# Designing a nanobody against L-ornithine N(alpha)-acyltransferase

The target is L-ornithine N(alpha)-acyltransferase from Rhodobacterales. The site is a largely helical surface, bordered by strands and loops, with both hydrophobic and charged side chains.

Target sequence: MLDKYNFDNFTVRLACDLEEIKAAQRLRYDVFIDEMGANPDFVNHNARLEIDKVDDYCDHLLLIDNNKLEKNMGVVGVYRLLPDHKLPSFSDYYSHEEYDLKNLKASGKKIMELSRSCVHKSYRGGTALTYLWAGLSKYVEYNKIEILFGVASFHGTDPSKIASPLSLLYYKYLAPSDLMVNAKSPNKQRMDLVDLHKIDRVEATKQIPSLIKAYLRIGGFVGKDAYIDRAFNTIDVCMVLDLERANLKRLSAYKKENYFND

Starting nanobody: QVQLVESGGGLVQAGGSLRLSCAASRSDGLIIRMGWYRQAPGKQRELVADIDINGSTNYADSVKGRFTIARDNAKNTAYLQMNSLKPEDTAVYYCNARVAFPVYINLWGQGTQVTVSS

Residues are numbered sequentially along each chain, not by an antibody scheme. All structures and outcomes here are computed predictions, and none comes from an experiment. Each variant is compared with the parent sequence, the best design up to that point.

## The middle of CDR3

What happens when the binder's Pro102 is changed to Phe? The variant is a far better predicted binder and becomes the parent sequence. Proline lies against the target's Trp133, Ala214, Tyr215 and Ile218. Phenylalanine keeps these contacts and also reaches Leu114, Leu136, Leu148 and Leu211, so the gain probably comes from filling a hydrophobic pocket more completely. Nearby, the binder's Val103 trades the target's Leu136 for Leu243 and forms a backbone hydrogen bond to Ser137.

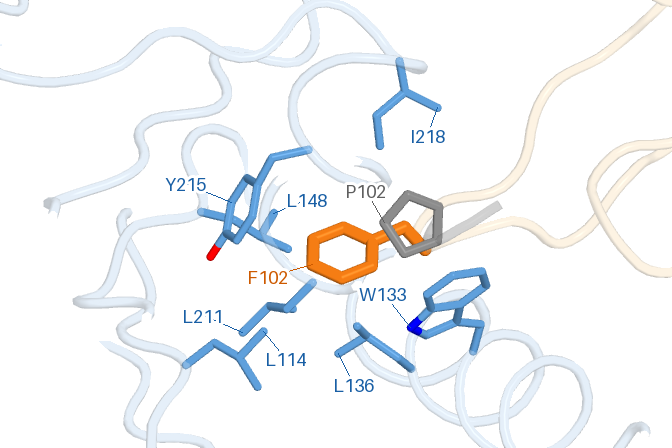
Pro102 to Phe, with the old side chain in gray, the new one in orange and target residues, including Trp133, Leu136 and Tyr215, in blue. Dashes in these pictures mark polar contacts in a single prediction; the text counts only contacts that most of the models share.

## The loops around the target's Phe7

How does Leu30 to Phe, in CDR1, fare? Computed binding goes down sharply. Leucine touches the target's Phe7, Thr130 and Tyr131, whereas phenylalanine misses Thr130, and the binder's Ile53 loses its own contact with Phe7. The rigid ring may fit this shared space less well, so Leu30 stays.

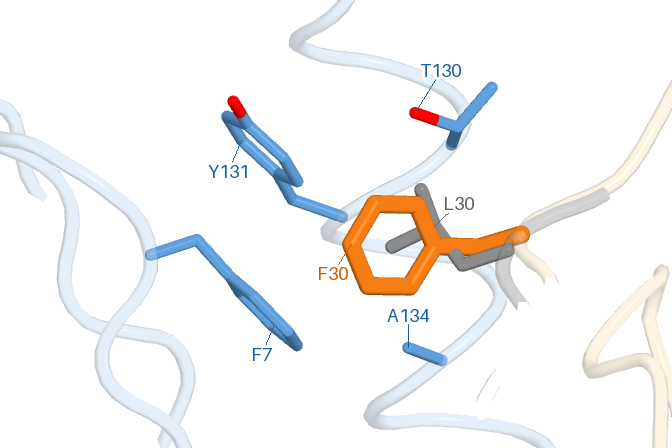
Leu30 to Phe beside the target's Phe7, Thr130 and Tyr131.

What about Ile53 to Tyr, in CDR2? This edit is expected to enhance affinity and is carried forward. Both side chains rest on the target's Phe7, but a flat aromatic ring may suit that partner better. The binder's Asn54 also gains a hydrogen bond to the backbone of the target's Asn6, although Leu30 lets go of Thr130.

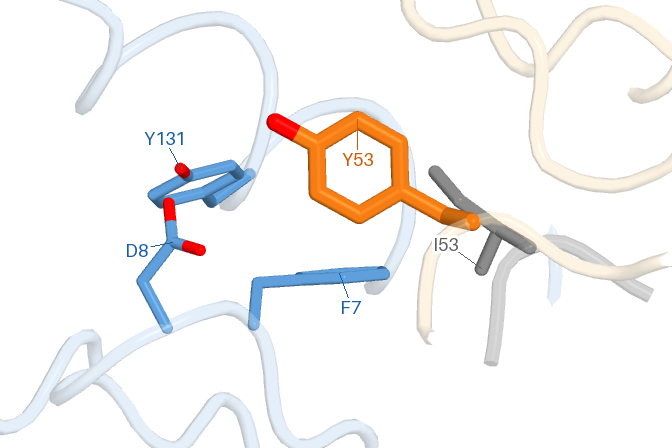
Ile53 to Tyr near the target's Phe7, Asp8 and Tyr131.

## CDR3 along the Trp133 helix

What follows from changing Ala100 to Ser? The variant ranks worse, and alanine is kept. Either residue sits against the target's Ala134, and the binder's Ile32 even gains contacts with Tyr5 and Phe7, so the contacts do not explain the decline. One possibility is that a hydroxyl is costly to bury in this close fit.

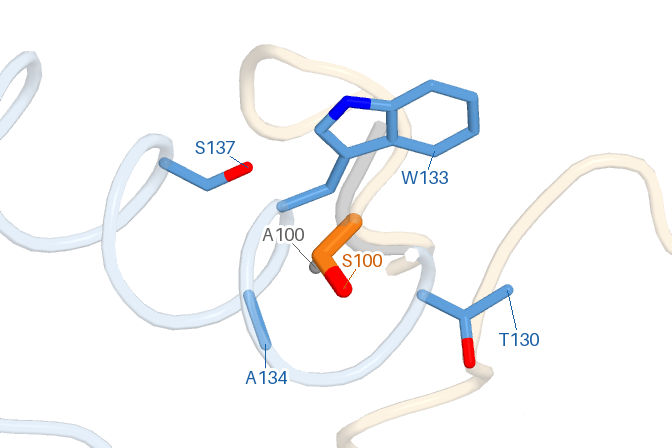
Ala100 to Ser beside the target's Trp133, Ala134 and Ser137.

Does Phe102 to Tyr make a difference? The edit is predicted to be tolerated, with no clear gain, so Phe102 remains. Tyrosine occupies the same pocket and adds a hydrogen bond to the target's Tyr79, but no longer touches Leu148 or Tyr215. The new bond may simply offset lost packing and the cost of burying a polar group.

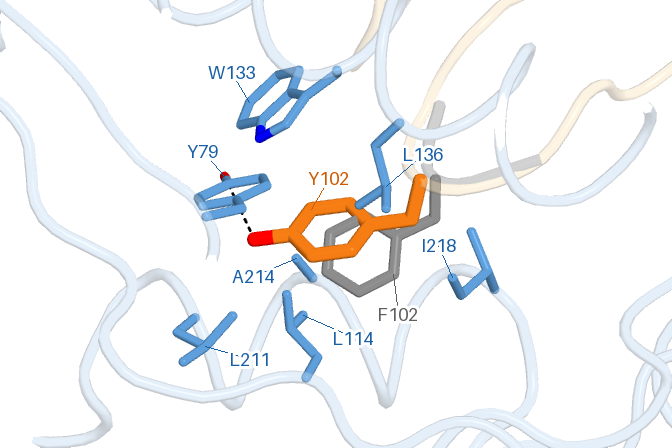
Phe102 to Tyr among the target's Tyr79, Leu114, Trp133 and Leu136.

And Tyr104 to Phe? Computed binding is essentially unchanged, as the parent sequence keeps tyrosine. Removing the hydroxyl removes a hydrogen bond to the target's Tyr5, while the ring still lies across Ser137, Lys138 and Glu141. That bond appears to contribute little.

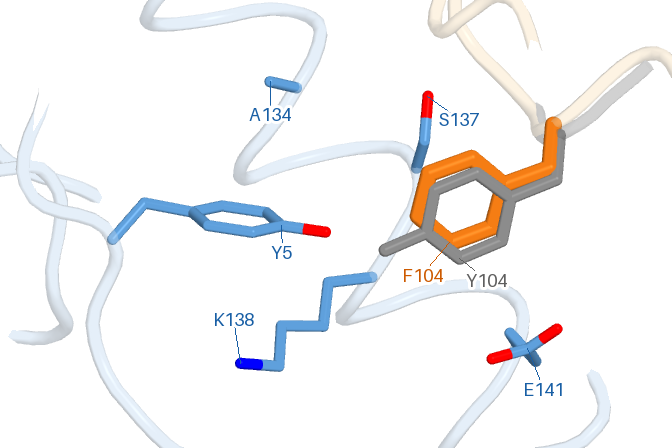
Tyr104 to Phe near the target's Tyr5, Ser137, Lys138 and Glu141.

## CDR1 and CDR3 near the target's Arg217 and Ile218

What if Asp28 to Tyr, Arg98 to Lys, Val103 to Met and Tyr104 to Phe are combined? Together they are predicted to be advantageous, and all four enter the parent sequence. In CDR1, Tyr28 replaces a salt bridge to the target's Arg217 with a hydrogen bond and still leans on that side chain. In CDR3, Lys98 only grazes the target's Glu141, where arginine made a salt bridge. Met103 keeps the contacts with Ser137 and Leu243 and extends to Ile218, while Phe104 again gives up the bond to Tyr5.

The added hydrophobic contact may help, but no single edit can be credited, and Tyr104 to Phe was neutral alone. The combination does show that predicted binding can improve despite the loss of both salt bridges.

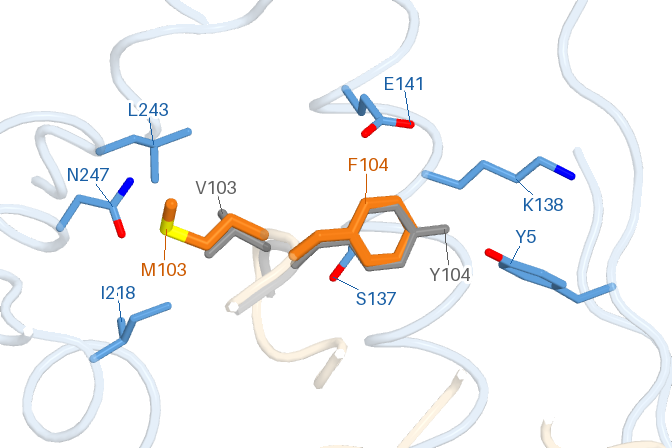
Tyr104 to Phe and Val103 to Met, with the target's Ser137, Glu141, Ile218 and Leu243.

How does Phe101 to Ile, in CDR3, compare? It ranks about the same and is not adopted. Isoleucine loses the ring's contact with the target's Arg217 but retains Trp133, Ala214, Ile218 and the backbone hydrogen bond to Ser137. A smaller hydrophobic side chain seems sufficient here.

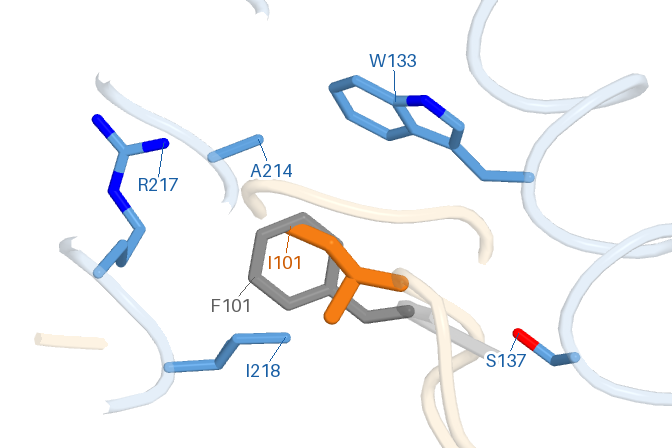
Phe101 to Ile beside the target's Trp133, Arg217 and Ile218.

## CDR2 and the neighboring loops

What does Tyr53 to Leu do? It is expected to reduce affinity, so tyrosine stays. Leucine still touches the target's Phe7, but the hydrogen bond from the binder's Asn54 to the Asn6 backbone disappears. That bond is also absent with isoleucine at 53, which suggests that tyrosine helps position its neighbor.

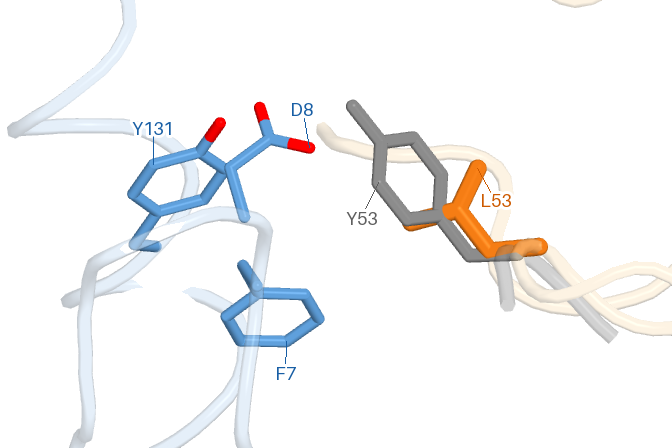
Tyr53 to Leu near the target's Phe7, Asp8 and Tyr131.

What comes of making Tyr28 to Ser, Asn54 to Ser, Phe102 to Arg and Phe104 to Leu at once? This variant is a much poorer predicted binder and is set aside. It has no reliable modelled pose, so its contacts are unknown. In the parent sequence, these positions engage the target's Arg217, the Asn6 backbone, the hydrophobic pocket and the helix around Lys138, respectively. A charged arginine in the pocket is a plausible cause, but the four effects cannot be separated.

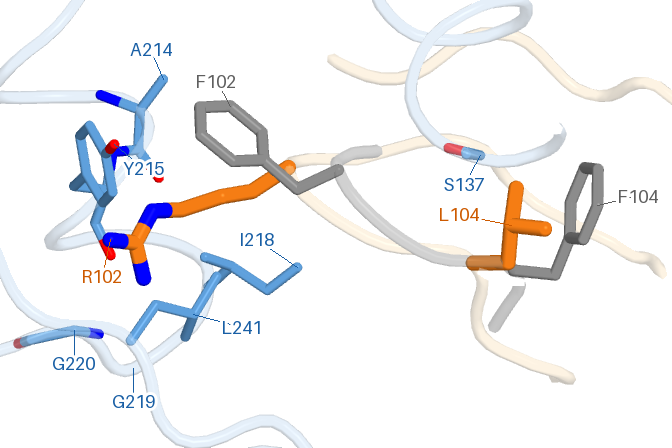
Phe102 to Arg and Phe104 to Leu, with the variant laid onto the parent's pose near the target's Ser137, Tyr215, Ile218 and Leu241.

How does Tyr53 to Lys fare on its own? The edit is predicted to be severely damaging and is dropped. Again, no bound arrangement can be modelled with confidence. Lysine replaces the ring lying on the target's Phe7 with a flexible, charged chain, which is probably a poor match for that nonpolar surface.

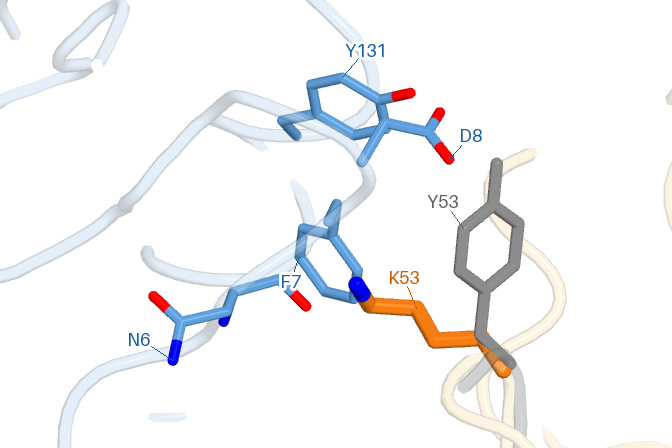
Tyr53 to Lys, with the variant laid onto the parent's pose beside the target's Asn6, Phe7, Asp8 and Tyr131.

## CDR3 between the helices, and its flanking contacts

What is the effect of Phe101 to Met? Computed binding holds about level, and the parent sequence is unchanged. Methionine reproduces the ring's contacts with the target's Trp133, Ala214, Arg217 and Ile218, along with the backbone bond to Ser137. As with isoleucine, nonpolar bulk appears to matter more than aromaticity.

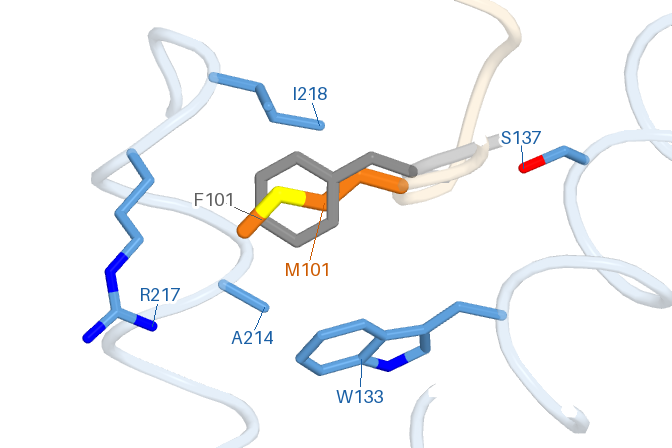
Phe101 to Met beside the target's Trp133, Ala214, Arg217 and Ile218.

What happens with Tyr28 to Asp, Tyr53 to Ile, Ala100 to Ser and Met103 to Val together? The variant ranks far worse, and none of these edits is kept. Asp28 restores the salt bridge to the target's Arg217, Lys98 forms one with Glu141, and Ser100 hydrogen-bonds to Ser137 and the backbone of Trp133 and Ala134. However, Ile53 has no stable hold on the target, Asn54 loses its bond to Asn6, and Val103 touches Val140 instead of Ile218.

The new polar contacts apparently do not make up for what is lost. Ile53 and Ser100 each ranked below the parent's residue in single comparisons, but their shares of this decline are unknown.

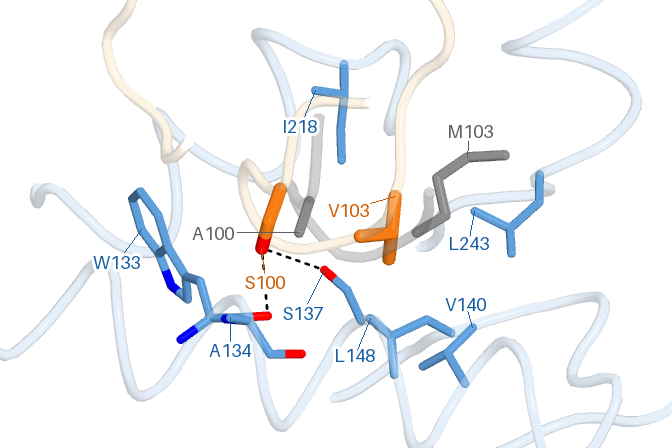
Met103 to Val and Ala100 to Ser among the target's Trp133, Ala134, Ser137, Val140 and Leu243.

Does changing Phe104 back to Tyr matter? Predicted affinity stays much the same, and Phe104 is retained. The hydrogen bond to the target's Tyr5 returns, and the ring still covers Ser137, Lys138 and Glu141. The swap is thus neutral in both directions.

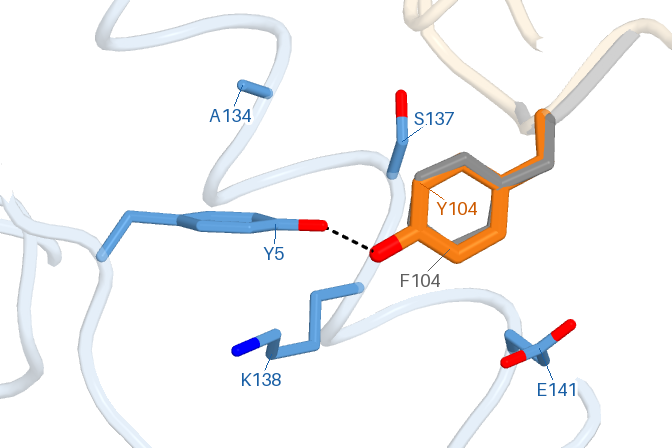
Phe104 to Tyr near the target's Tyr5, Ser137, Lys138 and Glu141.

Where does Phe101 to Leu rank? It ranks alongside the parent sequence and does not replace it. Like isoleucine, leucine misses the target's Arg217 but holds Trp133, Ala214, Ile218 and the backbone bond to Ser137. Touching Arg217 from this position appears optional.

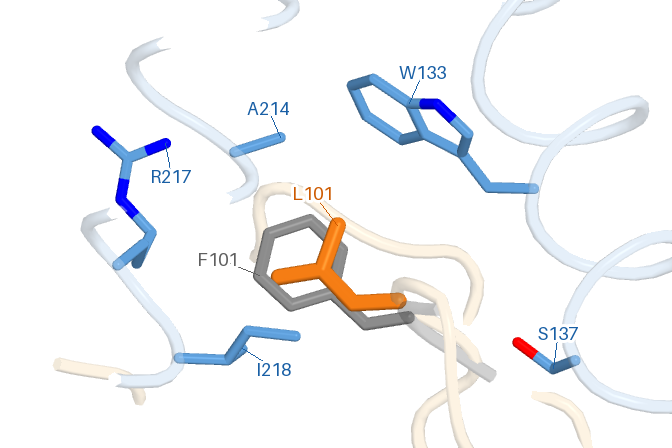
Phe101 to Leu beside the target's Trp133, Ala214, Arg217 and Ile218.

What about Phe104 to Gly? It is expected to reduce affinity greatly and is not kept. Glycine makes no lasting contact where the ring covered the target's Ser137, Lys138 and Glu141, and the whole nanobody shifts. Its Tyr28 moves from Arg217 to Arg250, and Leu30 leaves Phe7 and Tyr131 for Ala134. The ring probably helps anchor the pose, and glycine may also loosen the loop.

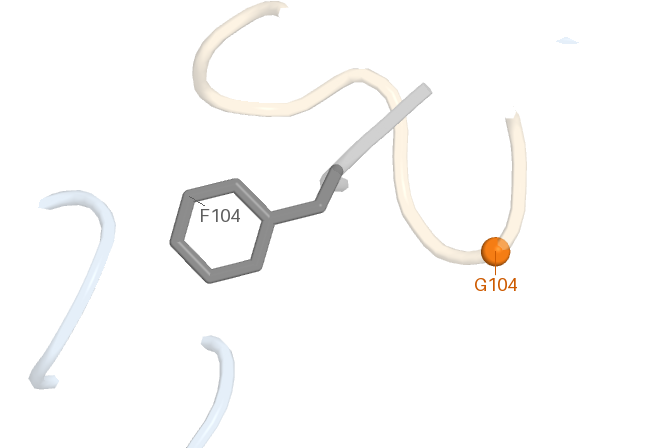
Phe104 to Gly, with the old binder laid onto the new pose and no target residue close enough to be drawn.

## The whole interface

The best design carries Asp28 to Tyr, Ile53 to Tyr, Arg98 to Lys, Pro102 to Phe, Val103 to Met and Tyr104 to Phe. It is a far better predicted binder than the starting nanobody, and its interface is modelled with confidence.

Final nanobody: QVQLVESGGGLVQAGGSLRLSCAASRSYGLIIRMGWYRQAPGKQRELVADIDYNGSTNYADSVKGRFTIARDNAKNTAYLQMNSLKPEDTAVYYCNAKVAFFMFINLWGQGTQVTVSS

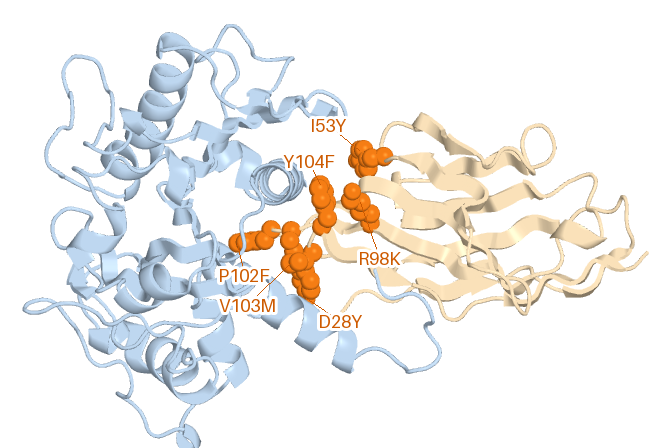
The final complex, with the target in pale blue, the binder in pale orange and the side chains that differ from the start as orange spheres.

The predictions favor a hydrophobic CDR3 built around binder position 102, where Phe or Tyr fills the pocket by the target's Trp133, Leu136 and Ala214. Position 101 accepts Phe, Ile, Met or Leu, and position 104 does equally well with Phe or Tyr against the helix bearing Lys138. At the target's Phe7, the preferred partners are the binder's Tyr53 and Leu30, with Asn54 bonding to the nearby backbone. Tyr28, Lys98 and Met103 are supported only as part of a group.

The predictions argue against Gly at 104, Ser in place of the small, nonpolar Ala100, Phe at 30, and Lys or an aliphatic residue at 53. Arg at 102 is suspect, though never tested alone. Overall, they favor well-fitted nonpolar and aromatic packing over additional salt bridges or side-chain hydrogen bonds.